Engineer: The target is a pectinesterase inhibitor domain-containing protein from Rhynchospora.

Target sequence: MGSLRPLLYYVILLSYHPFSSFAVASNVDKVCQNMKSGHVTRKDCYSVINTDPRSHSADLHGIAIISADIAIKTATSLIPDVNKFFKASSDPNHQKARQKCLQACTDVIPKLNGAAESIKSKNYVQARNVFVEAFIVPKMCFDPTENYPPLWALIERFTTVVYVAIEVSDLVHG

Starting minibinder: MTVEEKIDAIVEKTKGKENLTFKDVFEAAEEVEELLKKNGYKNETDIDFYVFPAFLKLMRALLKQ

Modelled complex:
């Protein structure tokens, strides 16, 4: 009985995907298909924005708000991840790198909240400029003496999320 | 060549290295930063805006090998 539910769900999802490909462009499509720079891919844009189901019914302003919310959530989740990553190391240089990275992750959260408030006031230029300041995270979390691929994957994801928020703010502003 | 085309050249040269390392990515990002400074960019936020897309592309290449 329970083993048939996943198969039925899978068939239903497959049936909807081809028809969605022919549907009228959503506002997510308007954003992700019209990104002006080559700095992030269309795949990146979708992978970020689609993590929030509100995006499927949001207007362009709402997608900008959602992109900021995703950036805040991603930054917030980095703090325990950074702590977990460095907990296994006794190297003093790793502990110093941990402190710099953790401080940057902590400091960026009020900045991202400020960017979200700027979007709510439709000040997309101000929001965009604050999002660029969030690159302090990869800047402070990068250490040429570190070779920790799991940490770098997390920082790369955050950087992608921030860059999508920048591109959305630019696109919605016009 | 525009500054953006020169940045792309740095990225493609770096991606083409055998056994790409974190050091290679770091040095490429520094090369992009120096290029921007030589072309009159002074604001750290503006420099970071161009450096980190290049850094992102190179990190993806590194993590995939």
């Amino acid at each position: 009985m329970g083993s048939l539910r996943p198969l039925l769900y899978y068939v239903i999802l497959l049936s909807y995907h081809p028809f969605s490909s022919f549907a009228v462009a959503s506002n997510v499509d308007k954003v992700c298909q019209n990104m002006k720079s080559g700095h992030v891919t269309r795949k990146d844009c979708y992978s970020v924005i689609n993590t929030d189901p509100r995006s499927h019914s949001a207007d362009l302003h709402g997608i900008a708000i959602i992109s900021a919310d995703i950036a805040i959530k991603t930054a917030t989740s980095l703090i325990p991840d950074v702590n977990k990553f460095f907990k296994a190391s006794s190297d003093p240089n790793h502990q110093k790198a941990r402190q710099k990275c953790l401080q940057a992750c902590t400091d960026v959260i009020p900045k991202l909240n400020g960017a979200a408030e700027s979007i709510k006031s439709k000040n997309y230029v101000q929001a965009r400029n604050v999002f660029v300041e969030a690159f302090i995270v990869p800047k402070m979390c990068f250490d040429p003496t570190e070779n920790y691929p799991p940490l770098w994957a997390l920082i790369e994801r955050f950087t992608t999320v921030v860059y999508v928020a920048i591109e959305v703010s630019d696109l919605v502003h016009g | 060549m525009t500054v953006e085309e020169k940045i792309d050249a740095i990225v493609e040269k770096t991606k083409g290295k055998e056994n790409l390392t974190f050091k290679d990515v770091f040095e490429a990002a520094e090369e992009v930063e120096e290029l921007l400074k030589k072309n009159g960019y002074k604001n750290e936020t503006d420099i970071d805006f161009y450096v980190f897309p290049a850094f992102l592309k190179l990190m993806r290449a590194l993590l995939k090998q």

Nothing here is measured: all structures and effects on binding are a model's predictions.

The first round changes the binder's phenylalanine 26 to leucine, proline 53 to histidine, phenylalanine 55 to tyrosine and lysine 57 to glutamate. What happens?

Analyst: Predicted binding is about the same, so the starting design remains the reference, the best so far, on which each round builds. His53 keeps proline's packing against the target's His39 and Tyr163 and adds hydrogen bonds there, while Tyr55 still rests on target Phe142. However, Leu26 gives up the target's Phe142 and Pro144, and binder Asp48 loses its salt bridge to target Lys139. These effects may cancel.

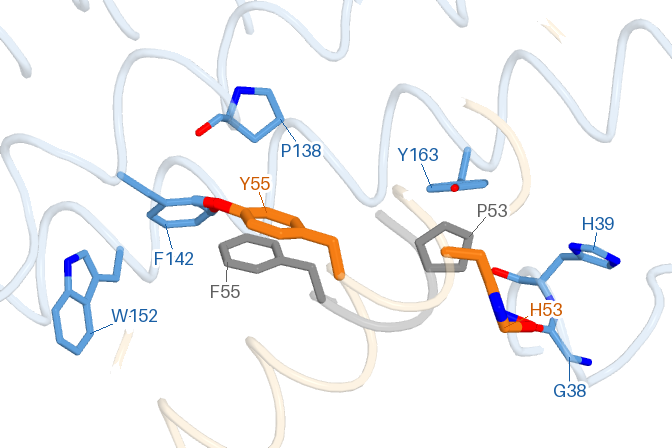
Proline 53 to histidine and phenylalanine 55 to tyrosine, with old side chains gray, new ones orange, and target residues including His39, Phe142 and Tyr163 blue. Each close-up shows one of several predicted models, with close polar atoms joined by dashes; the text goes by what most predictions agree on, which may be fewer bonds.

Engineer: What about phenylalanine 26 to methionine, aspartate 48 to arginine, phenylalanine 49 to valine and arginine 60 to tyrosine?

Analyst: That design is predicted to bind worse, and its placement is uncertain. In the reference, binder Asp48 pairs with target Lys139, and binder Arg60 with target Asp44 and Glu156. Reversing one charge and removing the other could disrupt these pairings, though no single replacement can be blamed.

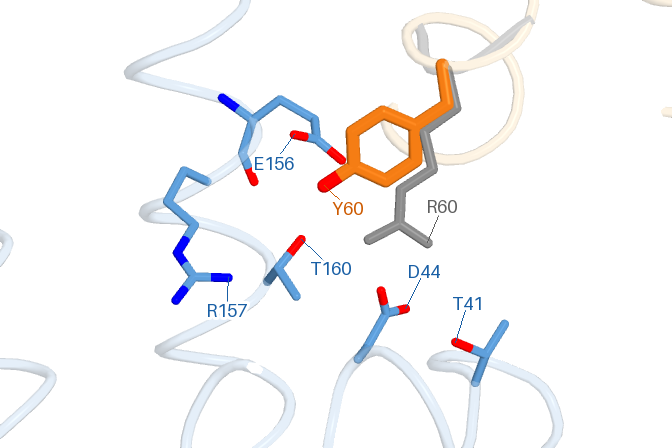
Arginine 60 to tyrosine, laid onto the reference pose near target Asp44, Glu156 and Thr160.

Engineer: And phenylalanine 26 to methionine, phenylalanine 49 to arginine, phenylalanine 55 to leucine and leucine 63 to phenylalanine?

Analyst: A predicted loss, with no reliable bound arrangement. The rings removed all touch the target in the reference: Phe26 and Phe55 at its Phe142, and Phe49 at its Arg128, Tyr163 and Ile166. Lost packing may matter, as may a new positive charge near target Arg128.

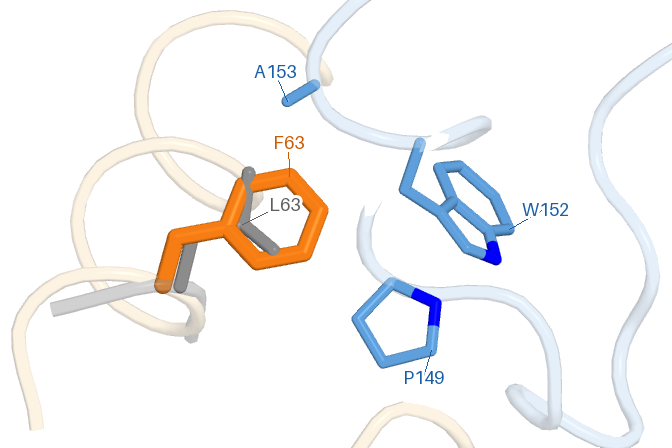
Leucine 63 to phenylalanine beside target Pro149, Trp152 and Ala153.

Engineer: How does the binder do with phenylalanine 22 to tyrosine, phenylalanine 26 to glutamine, phenylalanine 49 to tyrosine and phenylalanine 52 to leucine?

Analyst: Predicted binding is essentially unchanged, and the reference stays. Tyr22 trades contact with target Trp152 for a hydrogen bond to the backbone of target Asp143, while Gln26 finds no lasting partner. Tyr49 still lies against the target's Tyr163 and Ile166, and Leu52 against its Phe135 and Pro138. Keeping a ring at 49 and a nonpolar side chain at 52 may be why so much change is tolerated.

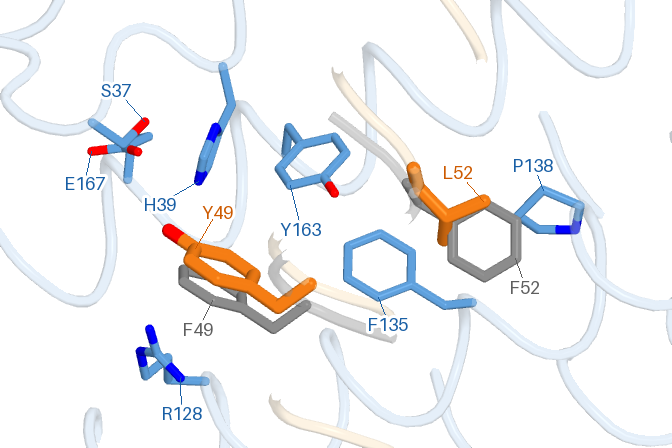
Phenylalanine 49 to tyrosine and phenylalanine 52 to leucine, with target His39, Phe135, Pro138 and Tyr163.

Engineer: What does phenylalanine 55 to glutamate do on its own?

Analyst: It gives a predicted loss. Phe55, on the binder's third helix, normally meets the ring of target Phe142. The variant cannot be placed with confidence, but a carboxylate is costly to pull out of water and is probably a poor partner for that aromatic surface.

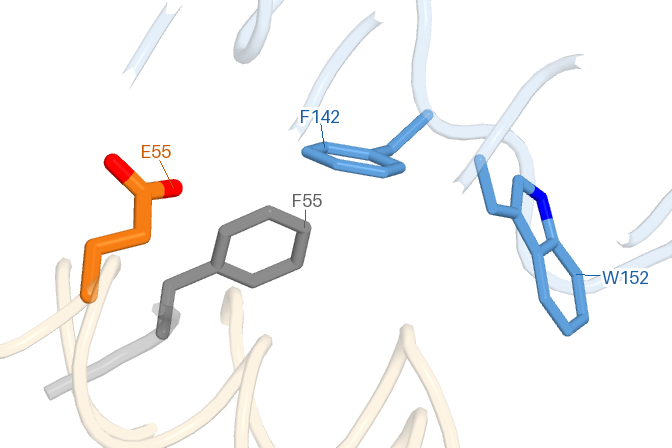
Phenylalanine 55 to glutamate near target Phe142 and Trp152.

Engineer: The next round has phenylalanine 22 to tyrosine, phenylalanine 49 to alanine, arginine 60 to tyrosine and leucine 63 to methionine. How does it fare?

Analyst: It is also predicted to bind worse. Its contacts are too uncertain to read, but alanine offers little of Phe49's nonpolar surface, and tyrosine cannot make Arg60's salt bridges. Those are plausible causes, entangled with the other two replacements.

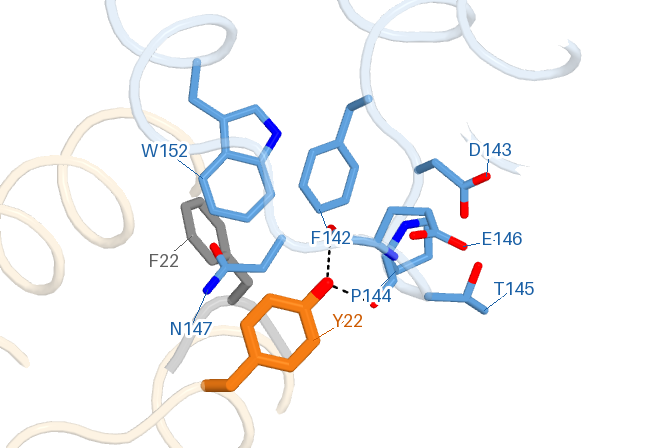
Phenylalanine 22 to tyrosine beside the target loop from Phe142 to Asn147 and target Trp152.

Engineer: And phenylalanine 49 to asparagine alone?

Analyst: The binder is predicted to bind worse, and here the loss belongs to position 49. No dependable arrangement emerges. A small polar amide presumably cannot cover the target's Tyr163 and Ile166 as the phenyl ring does.

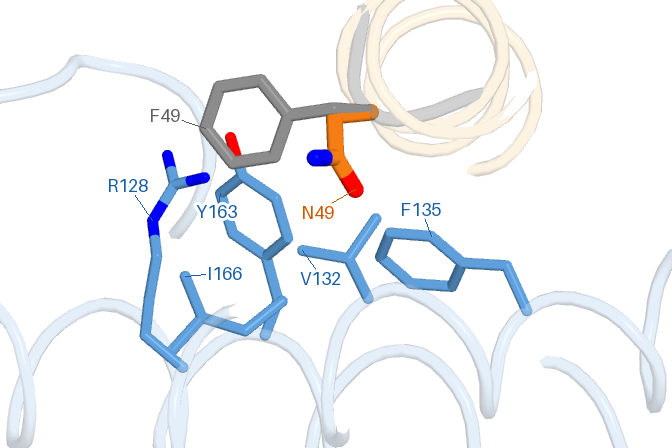
Phenylalanine 49 to asparagine, laid onto the reference pose among target Arg128, Tyr163 and Ile166.

Engineer: What comes of arginine 60 to valine?

Analyst: A predicted loss, so the starting design is still the reference. Arg60 reaches from the third helix to form salt bridges with the target's Asp44 and Glu156 and a hydrogen bond to its Thr160. Where the variant sits is unclear, but valine is short and uncharged and likely leaves that acidic patch without a partner.

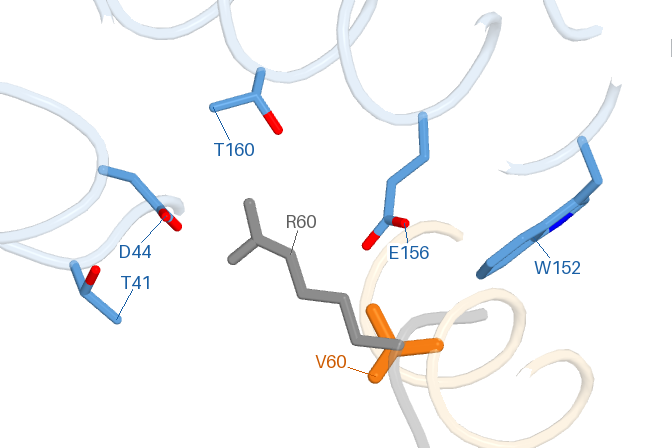
Arginine 60 to valine, with target Asp44, Glu156 and Thr160.

Engineer: Next come proline 53 to threonine, leucine 56 to glutamine, lysine 57 to arginine and leucine 63 to histidine. What is the result?

Analyst: This design is predicted to bind better and becomes the reference, with all four replacements carried forward. Thr53 and Arg57 both touch target His39, whereas Lys57 only grazed target Gly38. Position 56 moves from the target's Glu156 to its Phe135, and position 63 from its Pro149 and Ala153 to its Trp152. Binder Asp48 and Phe52 also gain target Ile136, although some contacts go, including binder Glu44's salt bridge to target Lys139.

Removing a proline may relax the third helix, and a histidine ring can suit a tryptophan, but the credit cannot be divided among the four.

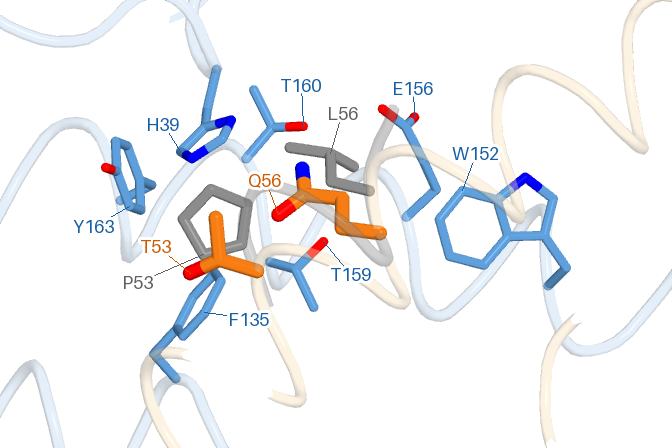
Leucine 56 to glutamine and proline 53 to threonine, with target His39, Phe135, Glu156 and Tyr163.

Engineer: From there, what about phenylalanine 49 to histidine, threonine 53 to asparagine, arginine 57 to lysine and methionine 59 to leucine?

Analyst: A large predicted loss, with no trustworthy picture of the complex. In the reference, Phe49 now sits among the target's Val132, Phe135 and Tyr163, where a smaller, more polar ring may fit poorly. The other replacements alter the residues touching target His39 and Trp152, so they could contribute too.

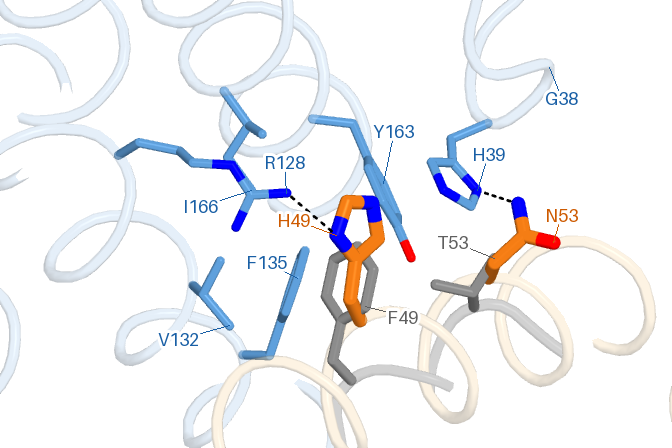
Phenylalanine 49 to histidine and threonine 53 to asparagine near target His39, Val132, Phe135 and Tyr163.

Engineer: And phenylalanine 22 to isoleucine, phenylalanine 49 to lysine, phenylalanine 52 to methionine and phenylalanine 55 to isoleucine?

Analyst: That is predicted to bind far worse. In the reference, Phe22 and Phe55 meet the target loop around Phe142, while Phe49 and Phe52 cover the target helix around Phe135. The new contacts cannot be trusted, but removing these rings together probably strips away much of the nonpolar fit, and lysine brings a charge to a hydrophobic patch.

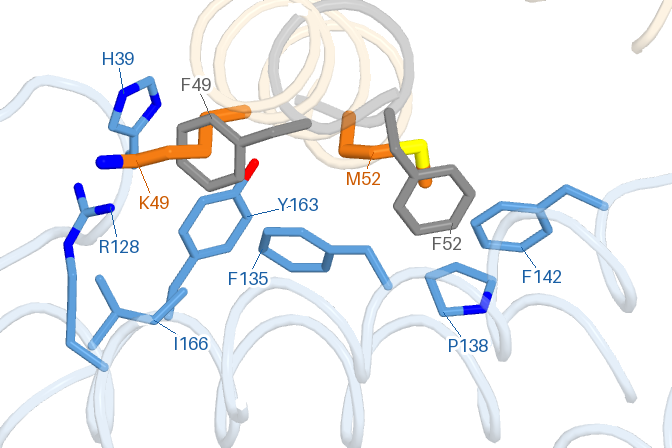
Phenylalanine 49 to lysine and phenylalanine 52 to methionine, with target Phe135, Pro138, Phe142 and Tyr163.

Engineer: How about phenylalanine 52 to tyrosine with methionine 59 to phenylalanine?

Analyst: The pair brings a predicted loss. Tyr52 keeps the target's Pro138 and Lys139 but loses its Phe135 and Ile136. Phe59 retains target Trp152 and adds Glu156, and binder Phe22 and Leu62 also reach that tryptophan. The added hydroxyl may be unwelcome in the nonpolar site around position 52, though the bulkier residue at 59 could also be responsible.

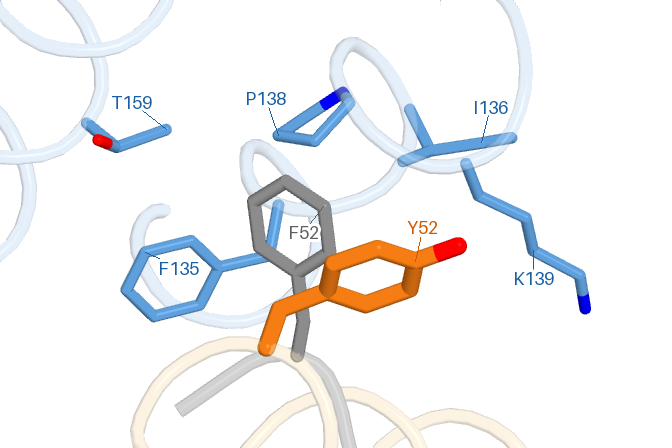
Phenylalanine 52 to tyrosine beside target Phe135, Ile136, Pro138 and Lys139.

Engineer: What happens with just phenylalanine 49 to valine?

Analyst: It is predicted to bind worse. Where phenylalanine spans the target's Val132, Phe135 and Tyr163, valine only brushes Val132. Being hydrophobic is apparently not enough here: the side chain also seems to need the reach and breadth of a large ring.

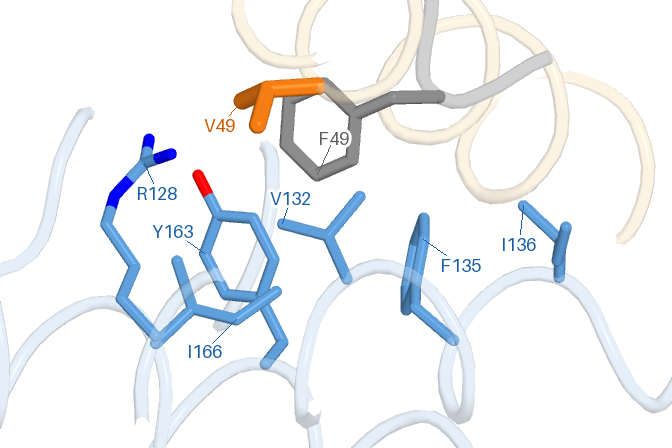
Phenylalanine 49 to valine, with target Val132, Phe135 and Tyr163.

Engineer: And glutamine 56 to aspartate?

Analyst: A large predicted gain, making this the new reference. Gln56 rested against target Phe135. Asp56 instead forms hydrogen bonds to the target's His39 and Thr159 and lies against its His39 and Trp152. Binder Arg60 also gains contact with His39 and a hydrogen bond to Thr159, while a few contacts lapse, such as binder Phe55's with target Phe142. The shorter side chain may fit this spot more closely and help settle Arg60, a helical turn away.

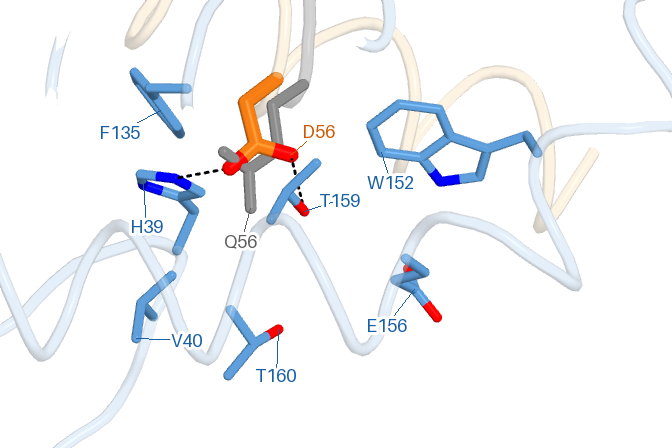
Glutamine 56 to aspartate among target His39, Phe135, Trp152 and Thr159.

Engineer: The next round changes asparagine 19 to lysine and aspartate 56 to leucine. How does it compare?

Analyst: It is predicted to bind better, and both replacements enter the reference. Leu56 gives up aspartate's hydrogen bonds but nestles among the target's His39, Phe135, Trp152 and Thr159, and binder Phe52 and Phe55 pick up target Phe142. Position 19, in a binder loop, has no persistent target contact before or after, so leucine is the likelier cause, though it is not isolated.

Leucine is also the starting residue at 56, which suggests that the earlier gain involving glutamine came from the replacements accompanying it. Aspartate and leucine have similar branched shapes, both shorter than glutamine, so shape may matter more here than charge.

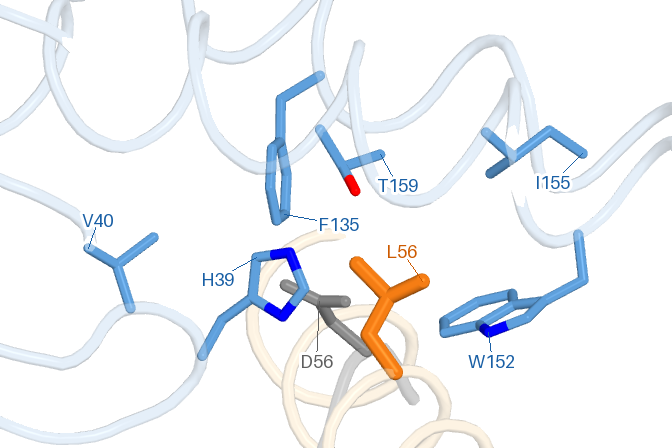
Aspartate 56 to leucine, with target His39, Phe135, Trp152 and Thr159.

Engineer: What about phenylalanine 49 to proline and arginine 60 to lysine?

Analyst: The predicted loss is large, and the binder shifts on the target. Pro49 keeps target Val132 and has a backbone hydrogen bond to target Tyr163, but the packing against that ring and Phe135 is gone. Lys60 still pairs with target Asp44, yet loses arginine's links to the target's Glu156, Trp152 and His39 backbone. Proline may also distort the helix, and either replacement could account for much of the loss.

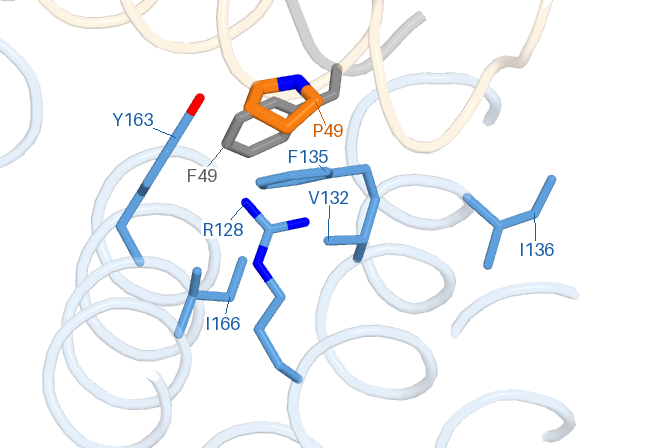
Phenylalanine 49 to proline near target Val132, Phe135 and Tyr163.

Engineer: And arginine 60 to leucine by itself?

Analyst: That is predicted to bind far worse, with no clear placement. Leucine has nonpolar bulk, but it cannot pair with the target's Asp44 and Glu156 or donate a side-chain hydrogen bond to its His39 backbone. Together with the valine result, this points to arginine's long reach and charged tip as what matters.

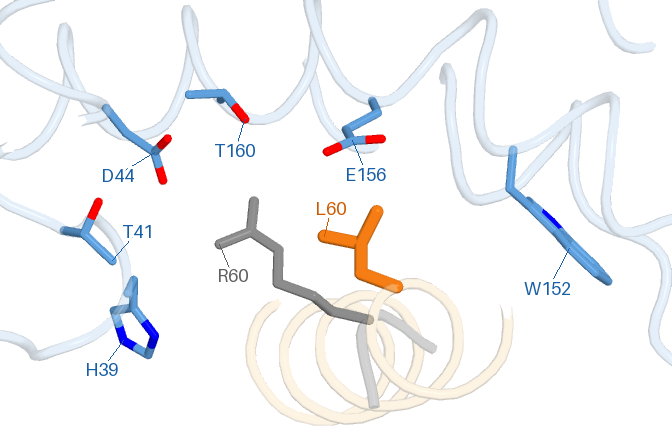
Arginine 60 to leucine, with target His39, Asp44, Trp152 and Glu156.

Engineer: What do phenylalanine 22 to tyrosine and phenylalanine 26 to leucine do?

Analyst: Predicted binding stays about level, so neither is kept. Both sit on the binder's second helix, facing a target loop. Tyr22 adds a hydrogen bond to the backbone of target Asp143 and stays against Glu146 and Asn147. Leu26 keeps target Pro144 but lets go of Phe142 and Asp143. This edge of the interface may be tolerant, or the two effects may offset each other.

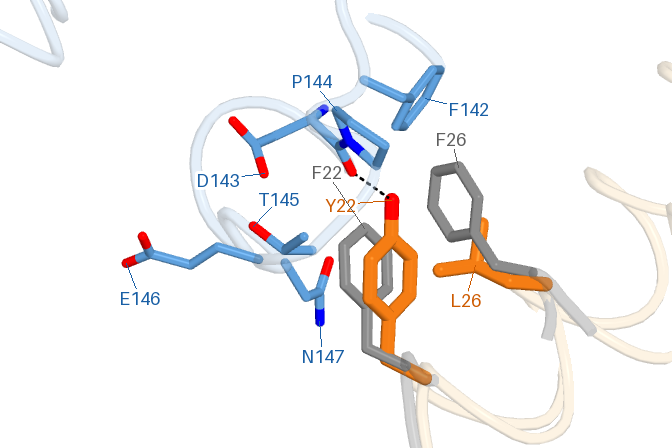
Phenylalanine 22 to tyrosine and phenylalanine 26 to leucine along the target loop from Phe142 to Asn147.

Engineer: Which design is best overall?

Analyst: The reference from the round that restores Leu56, which is predicted to bind far better than the start and has a confidently modelled interface. Its net replacements are asparagine 19 to lysine, proline 53 to threonine, lysine 57 to arginine and leucine 63 to histidine.

Final sequence: MTVEEKIDAIVEKTKGKEKLTFKDVFEAAEEVEELLKKNGYKNETDIDFYVFTAFLRLMRALHKQ

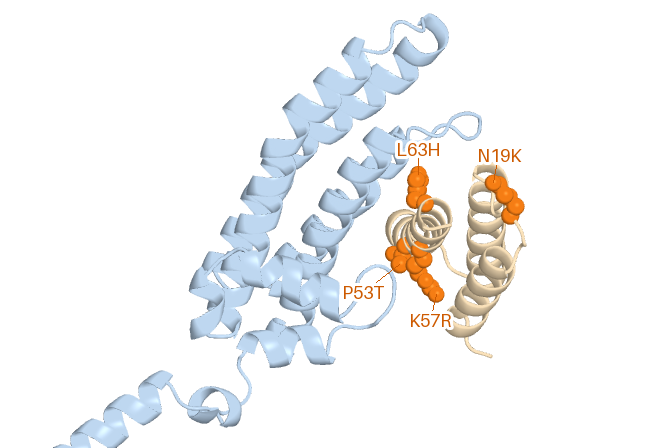
The whole final complex, with the target pale blue, the binder pale orange and side chains that differ from the start as orange spheres.

Engineer: So what does this target want from a binder?

Analyst: The predictions favor a third helix that presents a broad nonpolar face with an arginine beside it. Position 49 wants a large aromatic ring against the target's Val132, Phe135 and Tyr163. Phenylalanine serves, and tyrosine is tolerated in one combination. Position 60 wants arginine, bridging the target's Asp44 and Glu156. At 56, the best design has leucine between the target's His39, Phe135 and Trp152, and aspartate is strongly favored over glutamine.

Around these, the predictions favor Phe52 over the target's Phe135 and Ile136, a ring at 55 beside its Phe142, and Met59 against its Trp152. Thr53, Arg57 and His63 are supported only as a group, while positions 22 and 26 appear more forgiving.

They argue against small or strongly polar residues at 49, glutamate at 55, aliphatic residues in place of Arg60, and stripping the aromatic face of its rings all at once.